The target is a DUF4232 domain-containing protein from Streptomycetaceae.

Target sequence: MDTAAGTTHFQLVFQNTGDSTCTLTGFPGVSFRGRDGAQIGNAADRDTDTAATPVTLIPNAHAAADAQAPSGRSGYSEAECRLKSVSFLGVFPPGSSDQIDAPWKTAECTSSAIHGLKVGPVHPIR

Starting nanobody, numbered sequentially along the chain: QVQLQESGGGLVQAGGSLRLSCAASGTTVSDYENGWYRQAPGKEREFVAAISSGGSTNYADSVKGRFTISRDNAKNTVYLQMNSLKPEDTAVYYCAVGYAGRSGRKVVLYWGQGTQVTVSS

Modelled complex:
């Protein structure tokens, strides 16, 4: 895992587990979630430096999106950040309402002025 | 901090076998889906095998019948037994830790550093 200047870079990898070819286009939804499932802070901003293009997936094929998450307060004061405990990273694959809640045990800023989560568009796995 | 460390790669003759290991720290591998991926020079990283938290396995068609994924929960380690190796299996092999939703969709959260496997003809 690569960590730079209070950020963690990771990859969200999506698999076509069905029996037919599908297409993924666009950006996953990514947000921090509390123990009760409520969103903590802003959902991930979309990194539009890379154009979103369709990814065609035969059965069992994979696509990925590159993401980054902040480390705690990331240099903000307590008053600005208003930290809250996070229990899950909530992930919506592009064009899907099917949320995946992966364990993610951190403390993160709740303030709507703070945009720490970022996610890029799906691409073929590299 | 989660760390995944692959080992067991190397040079092997076609038809031979290797066993890859992925030792994990900072997470409990049995809580997650664990996988192996590989990346050949000039190609995209591709799926090889996965084992779910419940122990169910899944394989890419190109390796079915030759490769076996397994997990030792006491050692917090995931394995890939690779038999009947072919030159086409030459790649850097990466272990992965992820999580699958109820619809069968999944995400990978952590990758290992990779271990080189080279199969000579």
């Amino acid at each position: 895992m690569d960590t730079a200047a209070g950020t963690t870079h990771f990859q969200l990898v999506f698999q076509n587990t069905g029996d037919s070819t599908c297409t993924l286009t666009g950006f996953p939804g990514v947000s921090f979630r509390g123990r009760d499932g409520a969103q903590i802070g802003n959902a991930a901003d979309r990194d539009t430096d890379t154009a979103a293009t369709p990814v065609t997936l035969i059965p069992n094929a994979h696509a990925a999106a590159d993401a980054q998450a902040p480390s705690g307060r990331s240099g903000y004061s307590e008053a600005e950040c208003r930290l809250k405990s996070v229990s899950f990273l909530g992930v919506f694959p592009p064009g899907s309402s099917d949320q995946i809640d992966a364990p993610w045990k951190t403390a993160e800023c709740t303030s709507s002025a703070i945009h720490g989560l970022k996610v890029g568009p799906v691409h073929p796995i590299r | 901090q989660v760390q995944l460390q692959e080992s067991g790669g190397g040079l092997v003759q076609a038809g031979g076998s290797l066993r890859l290991s992925c030792a994990a720290s900072g997470t409990t591998v049995s809580d997650y889906e664990n996988g192996w991926y590989r990346q050949a020079p000039g190609k995209e990283r591709e799926f090889v095998a996965a084992i779910s938290s419940g122990g169910s396995t899944n394989y890419a068609d190109s390796v079915k019948g030759r490769f076996t994924i397994s997990r030792d929960n006491a050692k917090n380690t995931v394995y890939l037994q690779m038999n009947s190796l072919k030159p086409e299996d030459t790649a850097v092999y990466y272990c992965a830790v992820g999580y699958a939703g109820r619809s069968g969709r999944k995400v990978v959260l952590y990758w290992g550093q990779g271990t080189q496997v080279t199969v000579s003809s």

All structures and binding effects here were computed, and none was measured.

## Variant 1

Mutating Val107 to Leu in the nanobody's CDR3 loop weakened predicted binding. Neither design had a reliable pose, so contacts could not explain the difference. The starting sequence remained the template.

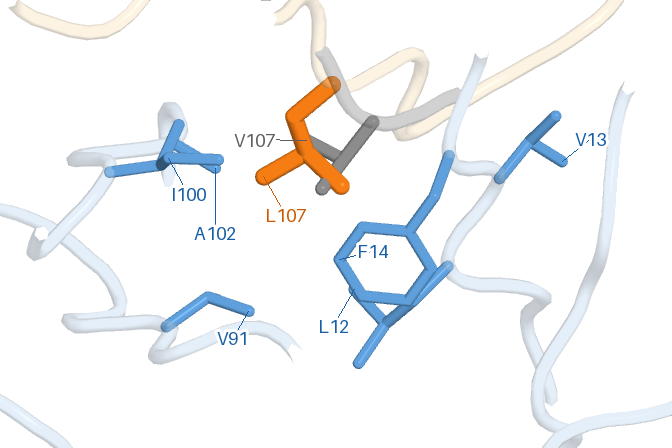
Val107 to Leu, with the old side chain gray, the new one orange, and target residues, including Leu12, Phe14 and Ile100, blue. Here and below, any dashes link polar atoms that lie close in one sampled model; the discussion ignores those that don't recur across predictions.

## Variant 2

With Arg105 to Ile in CDR3, predicted binding was much stronger. A well-defined pose emerged, in which Ile105 rested against target Phe14, Asn16 and Pro93. This largely nonpolar patch probably suited a branched hydrocarbon better than a long, charged side chain. The variant became the template.

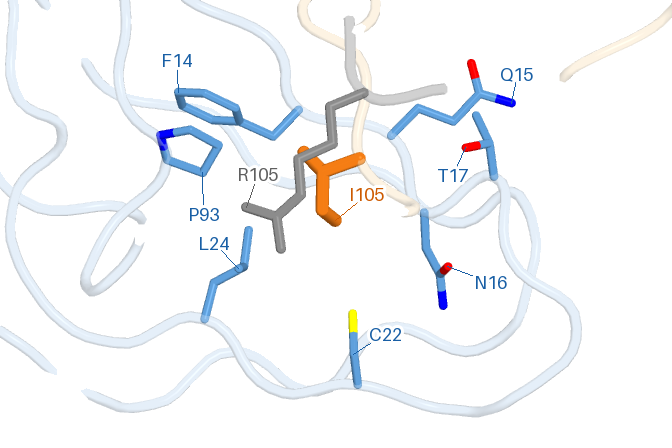
Arg105 to Ile beside target Phe14, Asn16 and Pro93.

## Variant 3

Val107 to Tyr made predicted binding much weaker. Valine had nestled among target Leu12, Phe14 and Ile100, whereas the tyrosine variant had no dependable pose. The ring was probably too large for that hydrophobic site, and valine stayed.

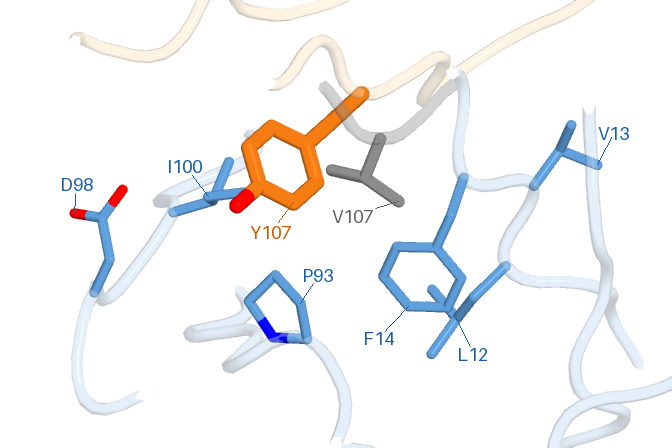
Val107 to Tyr, laid onto the template's pose, near target Leu12, Phe14 and Ile100.

## Variant 4

Changing CDR3 Leu109 to Gln gave much weaker predicted binding. Leucine had touched target Phe10 and Trp104, but glutamine kept only Trp104. The pose shifted, gaining a salt bridge from binder Arg102 to target Asp101 but losing hydrogen bonds to target Gln15 and Asp98. A polar amide seemed a poor partner for the aromatic pair, and the template was unchanged.

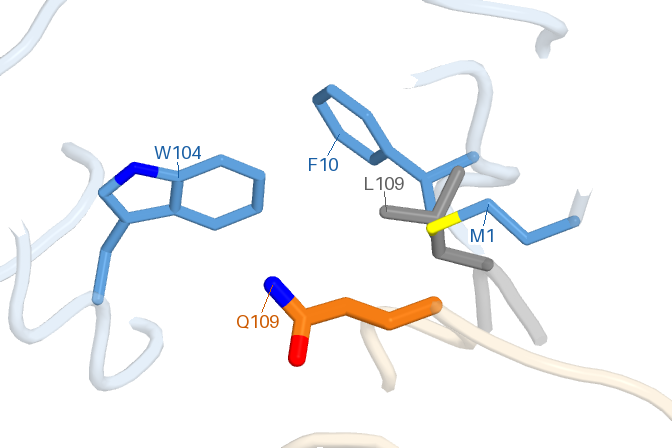
Leu109 to Gln near target Phe10 and Trp104, with the old binder laid onto the new pose.

## Variant 5

Gly104 to Arg and Val107 to Tyr together left predicted binding much weaker. Gly104 had made backbone hydrogen bonds with target Thr17 and Gly18, but the variant could not be placed with confidence. Tyrosine alone had already been similarly disruptive, so arginine's effect was unknown. Neither was kept.

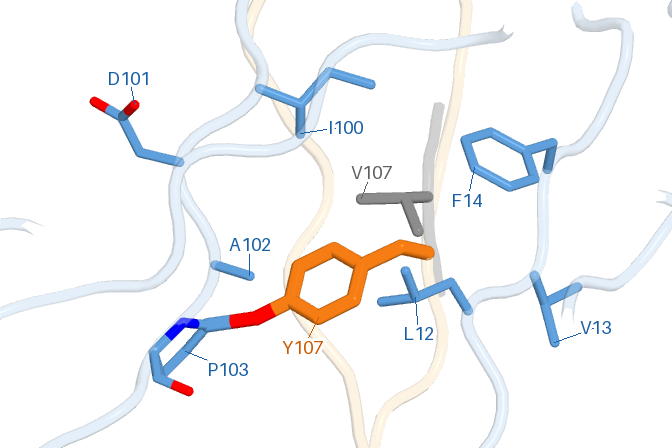
Val107 to Tyr in the double mutant, with target Leu12, Phe14 and Ile100.

## Variant 6

Predicted binding was weaker after CDR3 Ala100 was mutated to Phe. Alanine had only grazed target Ile100, and phenylalanine found no lasting partner. The pose moved, and binder Tyr37, Arg102 and Ser103 lost hydrogen bonds to the target. The added bulk may have disturbed the loop, and alanine was retained.

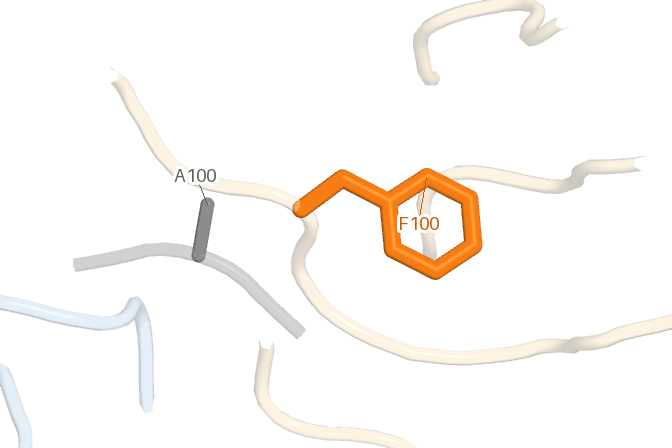
Ala100 to Phe, with the old binder laid onto the new pose and no target residue close enough to draw.

## Variant 7

Tyr99 to Pro in CDR3 left predicted binding about the same. Tyrosine had lain against target Ala102 and Pro103, while proline met target Ile100, Asp101 and Ala102. Binder Arg102 gained a salt bridge to target Asp98 as several hydrogen bonds disappeared, so gains and losses may have cancelled. The template kept tyrosine.

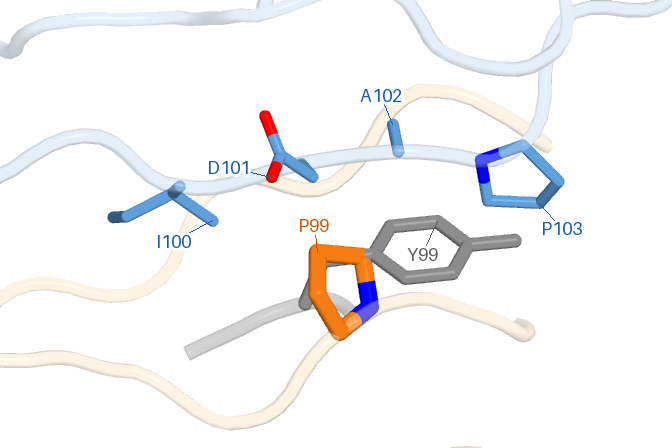
Tyr99 to Pro beside target Ile100 through Pro103.

## Variant 8

Replacing Ile105 with Asp weakened predicted binding. Aspartate still touched target Phe14, reached Ile100 and hydrogen-bonded to the Gln15 backbone, but gave up Asn16 and Pro93. The pose shifted, and framework Tyr37 lost target Gln15 and His62. A charge beside nonpolar residues was probably costly, and isoleucine stayed.

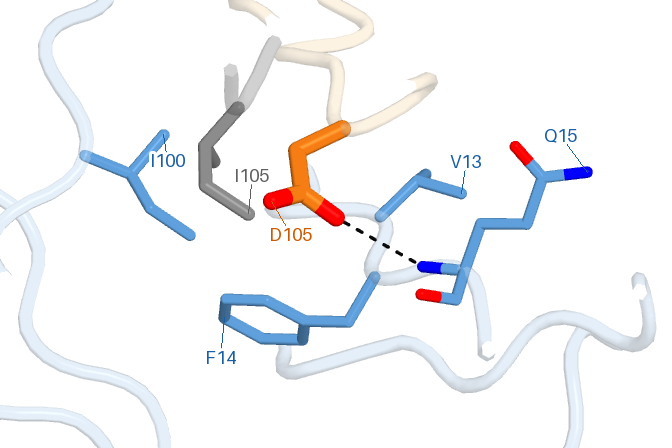
Ile105 to Asp near target Phe14, Gln15 and Ile100, with the old binder laid onto the new pose.

## Variant 9

Leu109 to Asn resulted in much weaker predicted binding. Where leucine had met target Phe10 and Trp104, the variant offered no reliable pose at all. As with glutamine, this suggested a need for a hydrophobic side chain, and leucine remained.

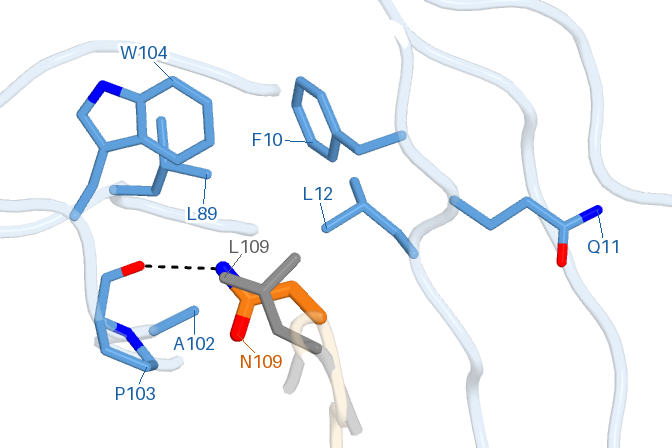
Leu109 to Asn near target Phe10 and Trp104.

## Variant 10

Predicted binding grew stronger with Val108 to Leu in CDR3. Both residues made side-chain contact and a backbone hydrogen bond with target Val13. Elsewhere, framework Gln39 gained a hydrogen bond to the target Arg126 backbone, binder Leu109 reached target Met1, and binder Val107 traded target Leu12 for Val91. The longer side chain may have seated the nanobody better, and this became the template.

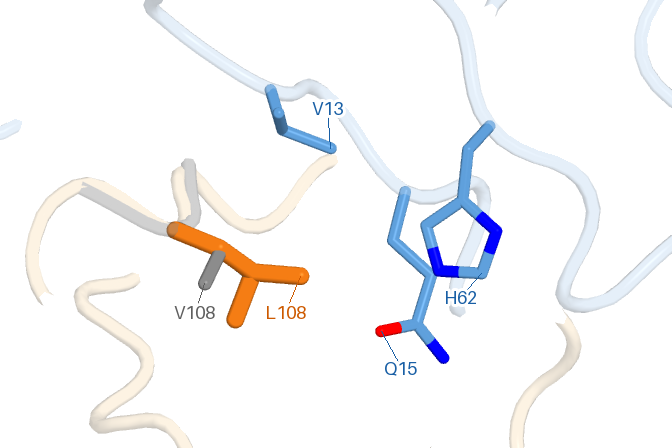
Val108 to Leu with target Val13, Gln15 and His62.

## Variant 11

Mutating CDR3 Tyr110 to Phe made predicted binding much weaker. Tyrosine had touched target Met1 and hydrogen-bonded to the Pro103 backbone, whereas phenylalanine met only target Trp104. Binder Gln39 also lost its hydrogen bond. The hydroxyl, the only chemical difference, probably anchored this end of the loop, and tyrosine was kept.

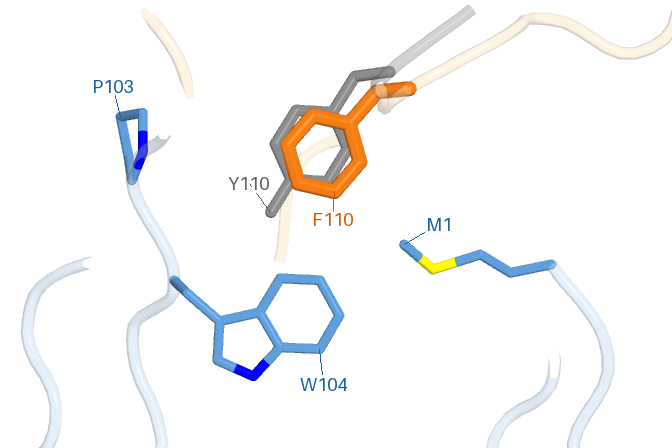
Tyr110 to Phe among target Met1, Pro103 and Trp104.

## Variant 12

Arg102 to Lys and Lys106 to Leu, both in CDR3, together strengthened predicted binding. Position 102 kept its backbone hydrogen bond to target Asp98. Leu106 lost lysine's side-chain hydrogen bond to target Gln15 but preserved the backbone pairing and the contacts with Gln15 and Thr17. The contacts did not explain the gain, and neither mutation was tested alone. Both entered the template.

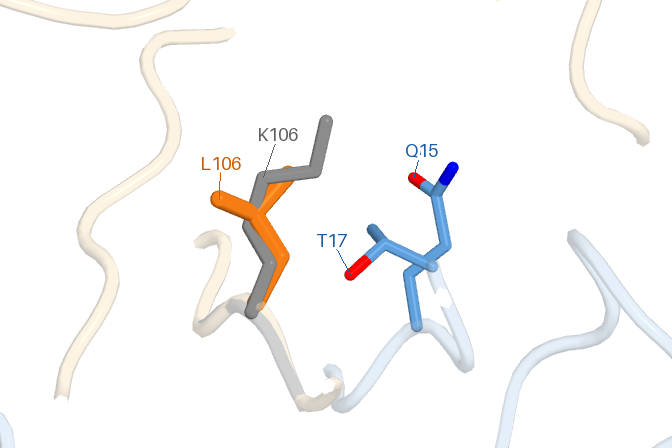
Lys106 to Leu beside target Gln15 and Thr17.

## Variant 13

Combining Ile105 to Met with Leu108 to Thr gave much weaker predicted binding. Methionine extended beyond target Phe14 and Pro93 to Gln15, Asn16, Leu24 and Ile100. Threonine kept the backbone bond to target Val13 but lost side-chain contact, and framework Gln39 and Phe47 lost their target partners. Broader contact at 105 did not ensure a gain, though either mutation could have caused the decline. Both were dropped.

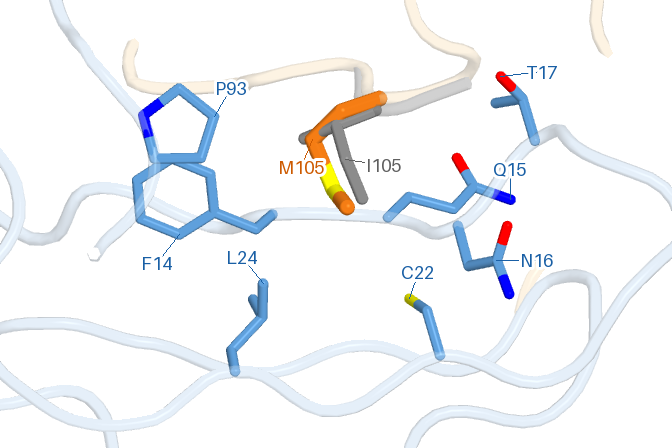
Ile105 to Met near target Phe14, Asn16, Leu24 and Pro93.

## Variant 14

Ser103 to Thr in CDR3 made no appreciable difference to predicted binding. Both residues hydrogen-bonded to target Asp98 through backbone and hydroxyl. Threonine added some packing against Asp98, apparently of little value, and serine stayed.

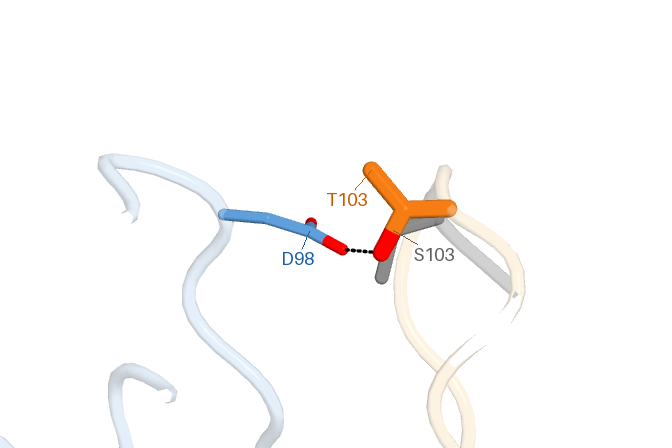
Ser103 to Thr beside target Asp98.

## Variant 15

On the current template, Val107 to Tyr produced much weaker predicted binding. Valine had sat among target Phe14, Val91 and Ile100. Tyrosine instead touched target Thr17 and paired with the Gln15 backbone, formerly binder Leu106's partner. The loop seemed to have slipped because the ring did not fit, and valine was retained.

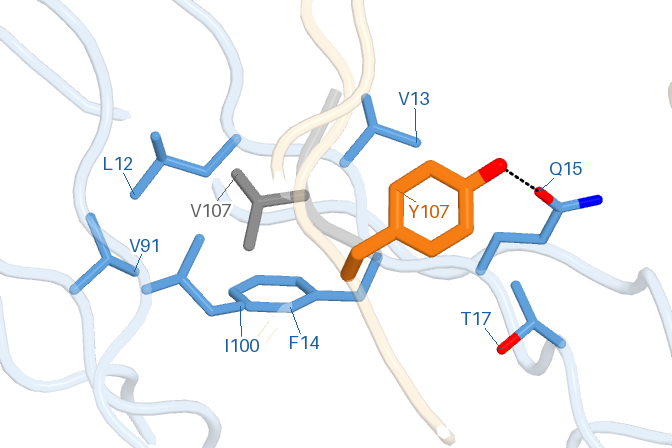
Val107 to Tyr with target Phe14, Gln15, Thr17, Val91 and Ile100.

## Variant 16

With Ile105 to Arg and Leu108 to Glu, predicted binding was much weaker. The pose shifted, and Arg105 left target Phe14 and Pro93 to bond with Thr17 through its backbone. Glu108 abandoned target Val13 for Val91 and Ile100, unlikely partners for a charge. The two effects could not be separated, and the template was unchanged.

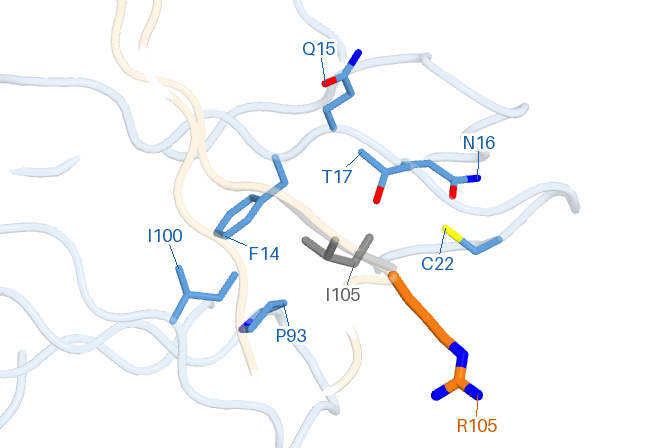
Ile105 to Arg near target Phe14, Thr17 and Pro93.

## Variant 17

Ile105 to Thr left predicted binding much weaker. Threonine gave up target Phe14 and Pro93 and made backbone hydrogen bonds to Thr17. Binder Val107 now paired with target Gln15, suggesting a slipped loop, and framework contacts with target His62, Arg126 and Asn60 were lost. Threonine is branched like isoleucine but was probably too small and polar to hold the patch. It was not kept.

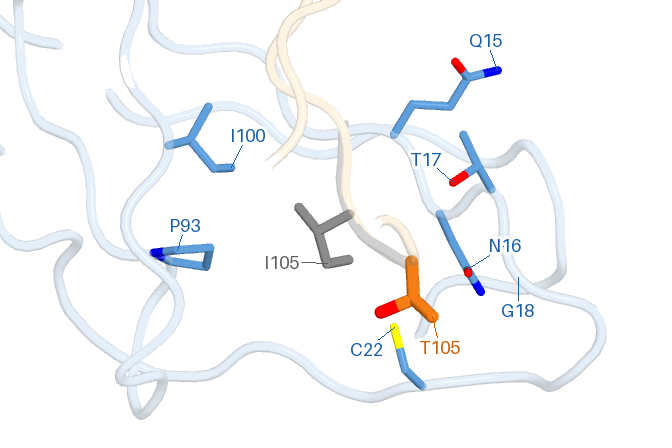
Ile105 to Thr near target Asn16, Thr17 and Pro93.

## What the predictions favor

The best design was variant 12, carrying Arg102 to Lys, Arg105 to Ile, Lys106 to Leu and Val108 to Leu. Its modelled interface was well defined, and its predicted binding was much stronger than the starting nanobody's.

Final sequence: QVQLQESGGGLVQAGGSLRLSCAASGTTVSDYENGWYRQAPGKEREFVAAISSGGSTNYADSVKGRFTISRDNAKNTVYLQMNSLKPEDTAVYYCAVGYAGKSGILVLLYWGQGTQVTVSS

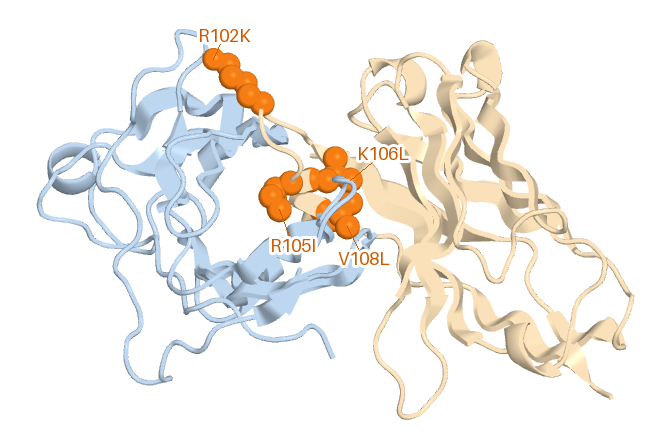
The final complex, with the target pale blue, the nanobody pale orange and the mutated side chains as orange spheres.

The predictions favored a CDR3 that paired its backbone at 104, 106 and 108 with target Thr17, Gln15 and Val13. Alternating hydrophobic side chains appeared to hold it in register: Ile105 against target Phe14 and Pro93, compact Val107 among target Phe14, Val91 and Ile100, and Leu109 against target Phe10 and Trp104. Between them, leucine was preferred to valine at 108 and accommodated at 106.

Polar contacts secured the ends, with Tyr110's hydroxyl bonding to the target Pro103 backbone and serine or threonine at 103 bonding to target Asp98. Framework Tyr37, Gln39, Phe47 and Trp111 added support.

The predictions argued against polar or charged residues at 105 and 109, enlarging Val107, a bulky ring at 100 and removing Tyr110's hydroxyl. New contacts generally did not pay when they came with a shifted pose.